User: The target is a pyridine nucleotide-disulphide oxidoreductase dimerisation domain-containing protein from Actinomycetes, possibly just one domain of it: MFTTPELGRVGLSETEALHAGYGIRIATMPVSAIPRARTVGQLDGAWKAVVERGTDRILGAALHGRGSSEVIAVIHMAMLGDVPYQQLRDAVITHPTMAEGLQLLFSDAFLAP

The starting binder is an antibody Fv: VH: EVQLQQSGPGLVKPSQTLSLTCAISGDSLSSRRNSWNWIRQSPSRGLEWLGRTFAGGEPYNDYAVSVKSRITINPDTSKNQFSLQLNSVTPEDTAVYYCARHQKSREGLKYKIKEMVWGQGTMVTVSS VL: QAVVTQPASVSGSPGQSITISCTGTSSDALLLNFVSWYQQHPGKAPKLIIYEVSKRPSGISYRFSGSKSGNTASLTISGLQAEDEANYYCSSFGGKLSFGGGTKVTVL

Where does it sit?

Advisor: Numbering runs sequentially along each chain. Heavy CDR-H1 and CDR-H2 meet the target's R53–T55 loop. In CDR-H3, heavy L109 rests on the target's helical H76, M79 and L80, heavy Y111 lies against Y22 and L59, and heavy R106 forms a salt bridge with D82. Light D28 hydrogen-bonds to the target's H19. All structures and effects on binding here are a prediction model's estimates, not measurements.

User: What happens with heavy K to R at position 104 and light F to Y at position 93?

Advisor: Predicted affinity rises, making this mutant the best design so far. Heavy K104 only grazes the target's Y22 and E52, whereas arginine packs against Y22 and forms a salt bridge with E52, despite the target's positive R57 nearby. Neither residue at light 93 makes a lasting contact. The arginine's broad, flat tip is the likelier cause, though it is not tested alone.

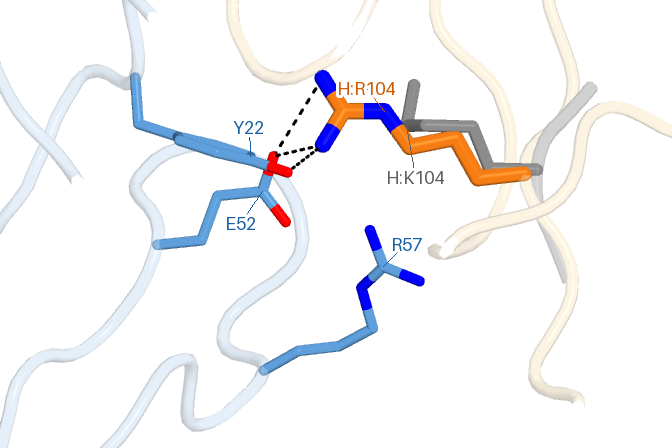
Heavy K to R at position 104 near target Y22, E52 and R57, with the old binder overlaid on the new pose (old side chain gray, new orange, target blue). Each close-up shows one of several predicted models, with close polar atoms joined by dashes; some don't hold up in repeat predictions, and the text doesn't count them.

User: And heavy E to Q at position 58 with light L to E at position 32?

Advisor: Predicted binding is weaker, so neither is kept. Heavy 58 trades a backbone hydrogen bond to the target's D56 for a hydrogen bond to R25, and heavy R32 loses its salt bridge with D56. Light 32 stops packing on the target's E16, perhaps because the two glutamates repel.

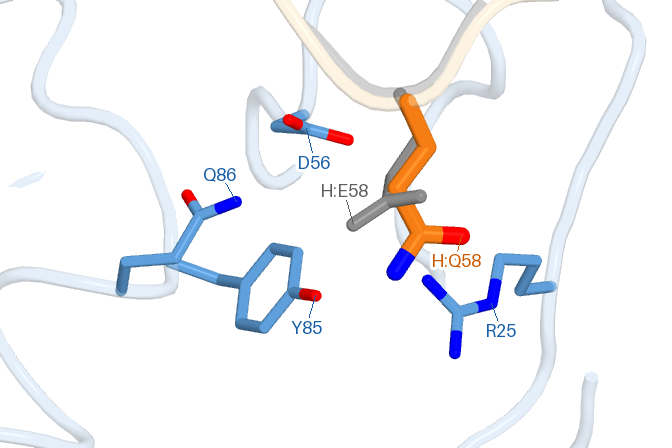
Heavy E to Q at position 58, with target R25, D56, Y85 and Q86.

User: What about heavy G to N at position 57 and light F to Y at position 34?

Advisor: The pair is predicted to be beneficial and is carried forward. Light Y34 settles against the target's H19 and A20, where phenylalanine has no stable contact. Heavy 57 only brushes the target's G54 and D56 either way. Heavy R32 loses its salt bridge with D56, while heavy R33 gains one with D82. The tyrosine's new packing plausibly contributes.

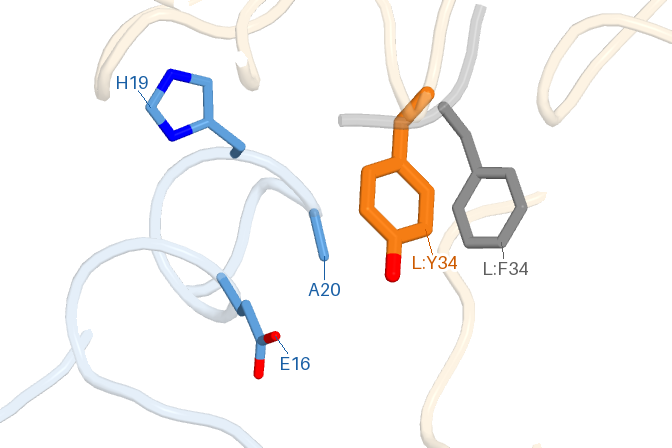
Light F to Y at position 34 near target E16, H19 and A20, with the old binder overlaid on the new pose.

User: What does light G to Y at position 94 do?

Advisor: It is predicted to be neutral and is not adopted. The ring packs on the target's H19, which glycine hardly reaches. Light L31 and Y93 also gain contacts with H19, and light G95 forms a backbone hydrogen bond with the target's L18. These additions leave the lack of improvement unexplained.

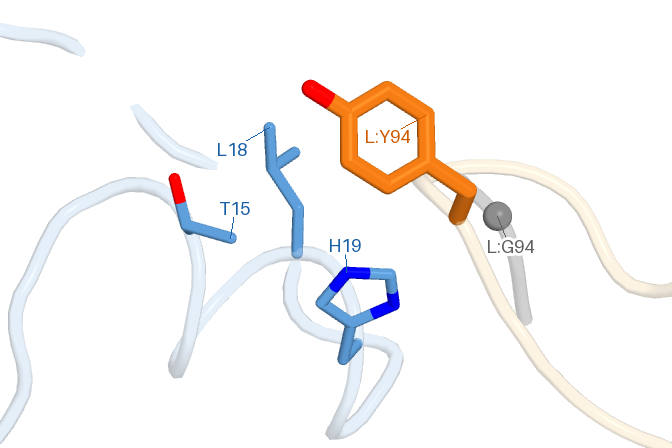
Light G to Y at position 94, with target T15, L18 and H19.

User: How about heavy I to L at position 113 with light Y to R at position 93?

Advisor: Predicted affinity falls sharply, and both are discarded. Heavy I113 packs on the target's A20, but leucine, branched differently, loses touch. Light Y93 by now lies against the target's H19 and G21, while arginine only skims H19. Heavy E58 also loses a salt bridge with the target's R25. Both substitutions strip packing from the same stretch, so either could be responsible.

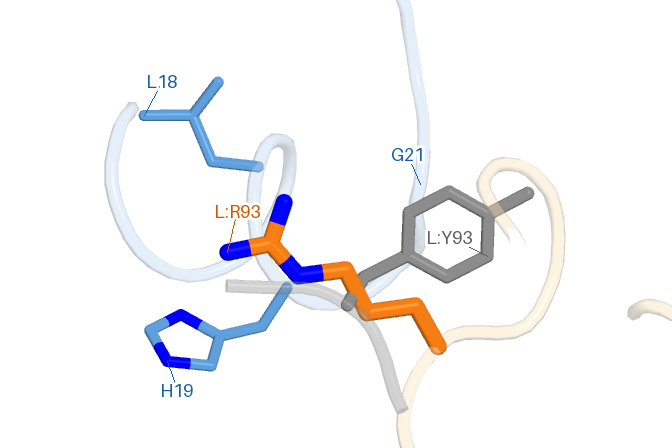
Light Y to R at position 93, with target L18, H19 and G21.

User: Suppose we make heavy Y to K at position 60, light Y to R at position 34 and light Y to H at position 93?

Advisor: Predicted binding is far weaker, and the mutant is dropped. It cannot be placed reliably, so its new contacts are unknown. It gives up the ring of heavy Y60 on the target's R53, along with the light tyrosines covering H19, A20 and G21.

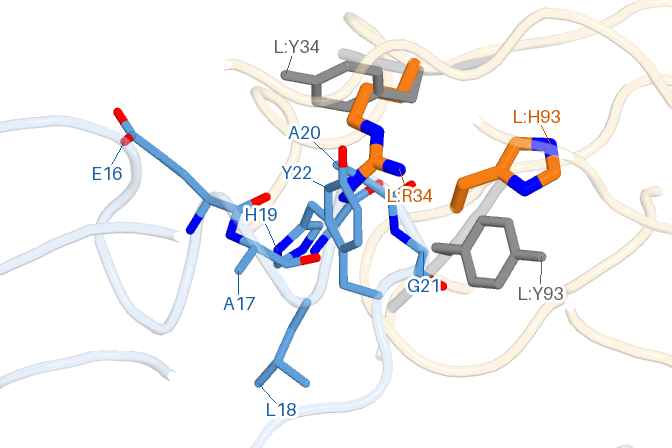
Light Y to R at position 34 and Y to H at position 93, overlaid on the earlier design's pose beside target E16 through Y22.

User: And heavy R to N at position 33 with light Y to W at position 34?

Advisor: This combination is predicted to be deleterious and is set aside. Heavy 33 loses its salt bridge with the target's D82 and barely reaches R57. Tryptophan covers the same H19 and A20 as tyrosine, so its bulk adds no new partner. The cost cannot be assigned to either substitution.

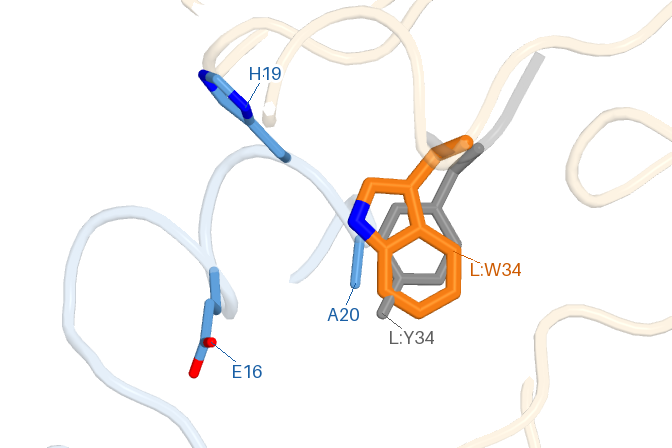
Light Y to W at position 34, with target E16, H19 and A20.

User: What about heavy Y to E at position 60 alone?

Advisor: Predicted affinity drops steeply, so tyrosine stays. No dependable pose emerges. Glutamate might seem a natural partner for the target's R53, but with lysine also appearing in a poor mutant, the inference is that R53 favors a flat ring to lie against over a charge.

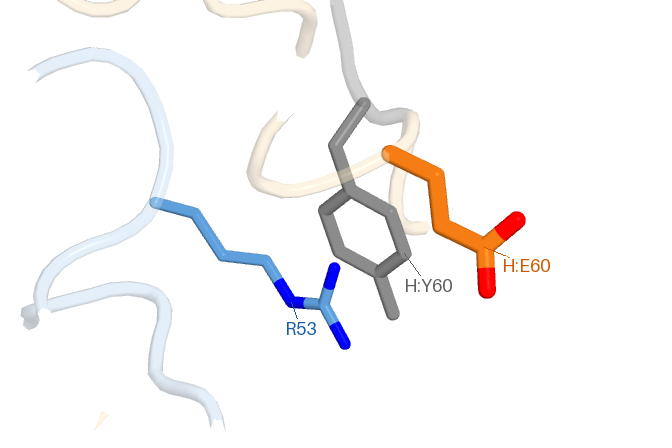
Heavy Y to E at position 60, overlaid on the earlier design's pose beside target R53.

User: What comes of heavy E to S at position 58, heavy R to K at position 106 and light G to Y at position 94?

Advisor: Predicted binding is stronger, and this becomes the best design so far. Heavy 58 exchanges its salt bridge with the target's R25 for a hydrogen bond to D56, which may prefer a small, uncharged neighbor. Heavy K106 only grazes the target's M79, losing arginine's bonds to its backbone and to D82. Light Y94 packs on the target's L18 and H19. Since that tyrosine is predicted to be neutral alone, the gain probably involves the heavy substitutions.

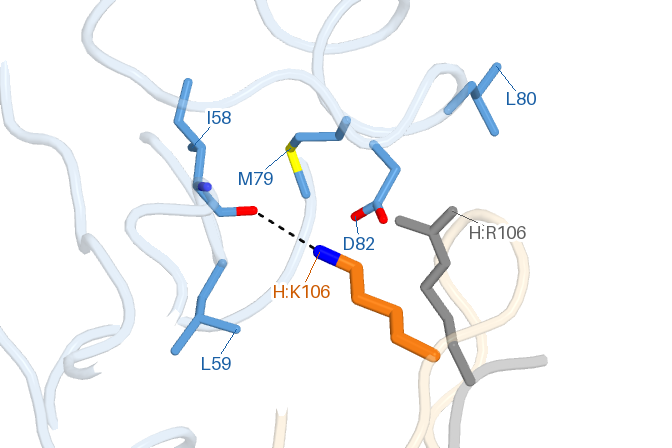
Heavy R to K at position 106, with target I58, L59, M79, L80 and D82.

User: And light L to G at position 30?

Advisor: Predicted affinity rises, and the glycine is kept. Leucine packs on the target's T15, E16 and H19, whereas glycine offers H19 a backbone hydrogen bond. Light Y93 also stops packing on H19. Removing the side chain may let CDR-L1 fit this helix more comfortably, outweighing the lost packing.

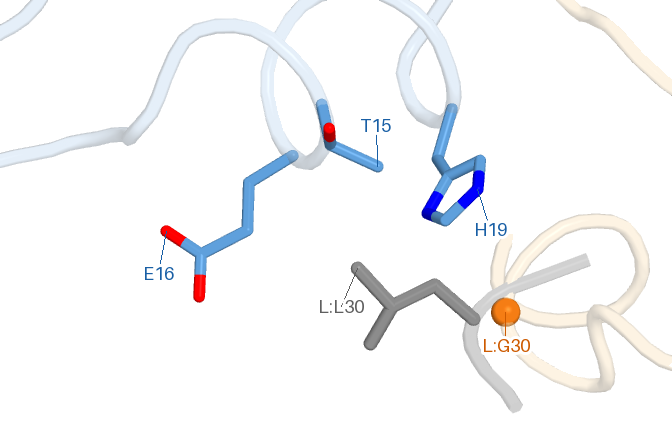
Light L to G at position 30, with target T15, E16 and H19.

User: How does heavy R to N at position 33 fare with heavy K to I at position 110?

Advisor: Together they are predicted to be beneficial, and both are carried forward. Heavy K110 has no lasting contact, but isoleucine packs on the target's L12, a good hydrophobic match. Heavy R33 and R32 lose salt bridges with the target's D82, while heavy F54, S58 and Y60 gain packing on G54 and T55. Heavy N33 appears in both a poorer and a better mutant, which points toward the isoleucine without isolating it.

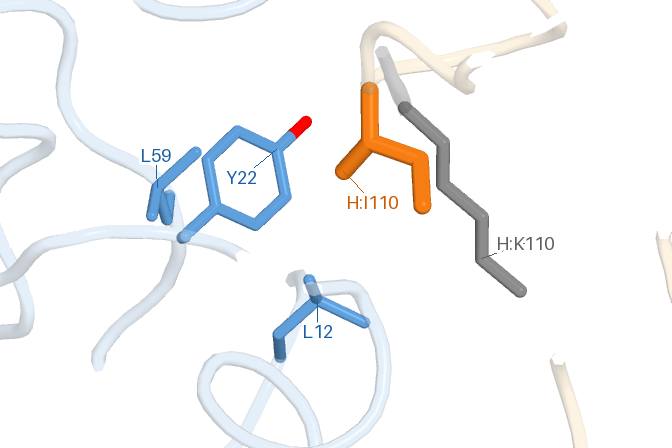
Heavy K to I at position 110, with target L12, Y22 and L59.

User: What about heavy R to S at position 104, heavy L to A at position 109 and light L to F at position 31?

Advisor: Predicted binding is much weaker, so none is retained. Serine loses heavy R104's packing on the target's Y22 and its hydrogen bonds to the A20 and G21 backbone. Alanine still meets the target's M79 and L80 but falls short of H76. Light 31 swaps packing on H19 for a backbone hydrogen bond. Shortening the CDR-H3 side chains is the likely cost.

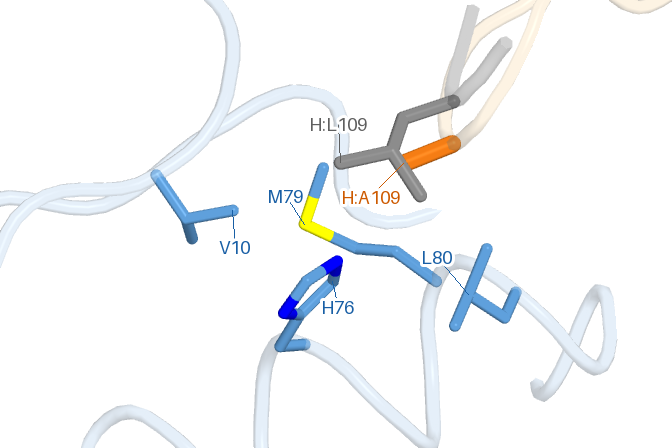
Heavy L to A at position 109, with target V10, H76, M79 and L80.

User: And heavy I to F at position 110 with light Y to G at position 94?

Advisor: Predicted affinity falls, and the best design so far stands. Phenylalanine reaches beyond the target's L12 to G11, L59 and M79, but heavy K106 loses a hydrogen bond it has by now made to the M79 backbone. Glycine gives up light Y94's packing on L18 and H19. The larger ring may disturb CDR-H3, or the tyrosine may matter more in this background.

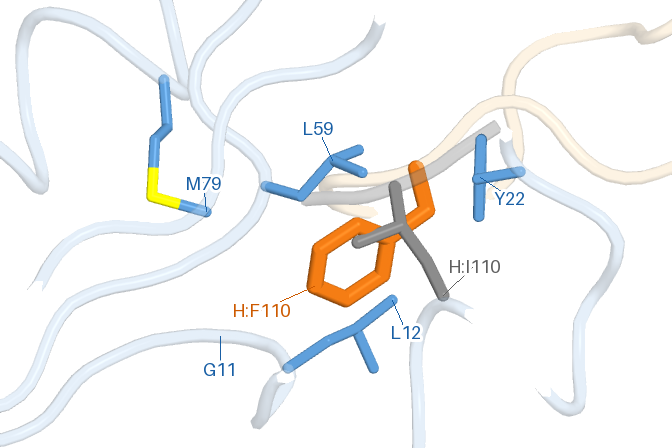
Heavy I to F at position 110, with target G11, L12, Y22, L59 and M79.

User: What happens with heavy Y to I at position 60, heavy L to R at position 109 and light L to K at position 31?

Advisor: The set is predicted to be strongly deleterious and is rejected, with no trustworthy pose. It removes the ring from the target's R53 and G54, and puts charges where leucines pack on H76, M79, L80 and H19. Any of these could be costly.

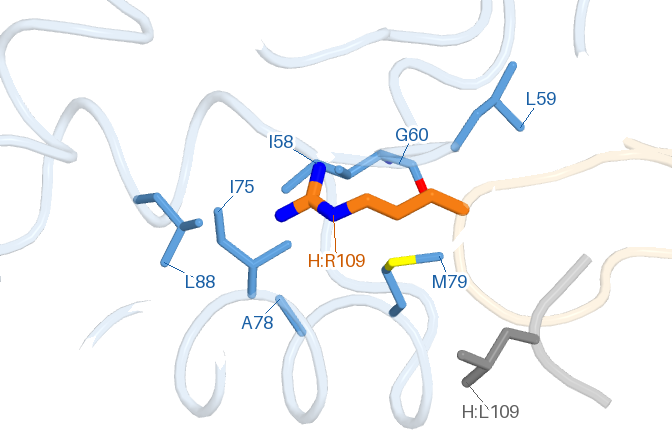
Heavy L to R at position 109, overlaid on the earlier design's pose among target I58, L59, G60, I75, A78, M79 and L88.

User: How about heavy S to V at position 58 with light Y to R at position 34?

Advisor: Predicted binding is far weaker, the pose is uncertain, and neither is kept. Valine lacks a hydroxyl for the target's D56, and arginine replaces the ring on H19 and A20. Both mutants carrying light R34 fare badly, though each has other substitutions.

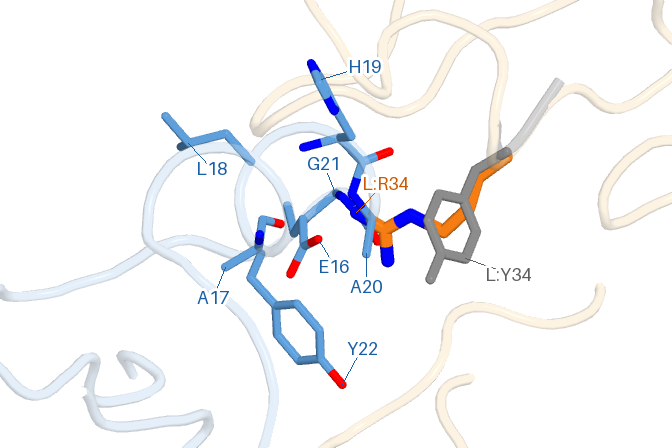
Light Y to R at position 34, overlaid on the earlier design's pose beside target E16 through Y22.

User: Which design is best overall?

Advisor: The one with heavy N33, N57, S58, R104, K106 and I110, plus light G30, Y34, Y93 and Y94. Its modelled interface is confident, and its predicted binding is far stronger than at the start: VH: EVQLQQSGPGLVKPSQTLSLTCAISGDSLSSRNNSWNWIRQSPSRGLEWLGRTFAGNSPYNDYAVSVKSRITINPDTSKNQFSLQLNSVTPEDTAVYYCARHQRSKEGLIYKIKEMVWGQGTMVTVSS VL: QAVVTQPASVSGSPGQSITISCTGTSSDAGLLNYVSWYQQHPGKAPKLIIYEVSKRPSGISYRFSGSKSGNTASLTISGLQAEDEANYYCSSYYGKLSFGGGTKVTVL

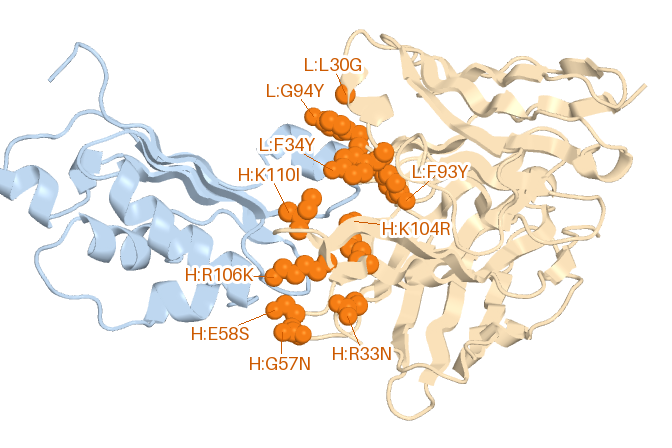
The final complex, target pale blue and binder pale orange, with side chains that differ from the start as orange spheres.

User: So what does this target want from a binder?

Advisor: The predictions favor tyrosines at light 34, 93 and 94 around the target's L18–G21, with glycine at light 30 and light D28 and L31 meeting H19. At the R53–D56 loop, they favor a ring at heavy 60 and a small hydrogen-bonding residue at heavy 58.

In CDR-H3, they favor arginine at heavy 104 against the target's Y22, and aliphatic side chains at heavy 109 and 110 for H76, M79, L80 and L12. Heavy K106 and Y111 supply polar partners for D82 in the final model.

Avoid replacing the interface tyrosines with charged residues, shortening heavy 104 or 109, or assuming that a larger ring helps. The clearest single-substitution evidence supports heavy Y60 and light G30, while the other preferences are inferred from combinations and modelled contacts.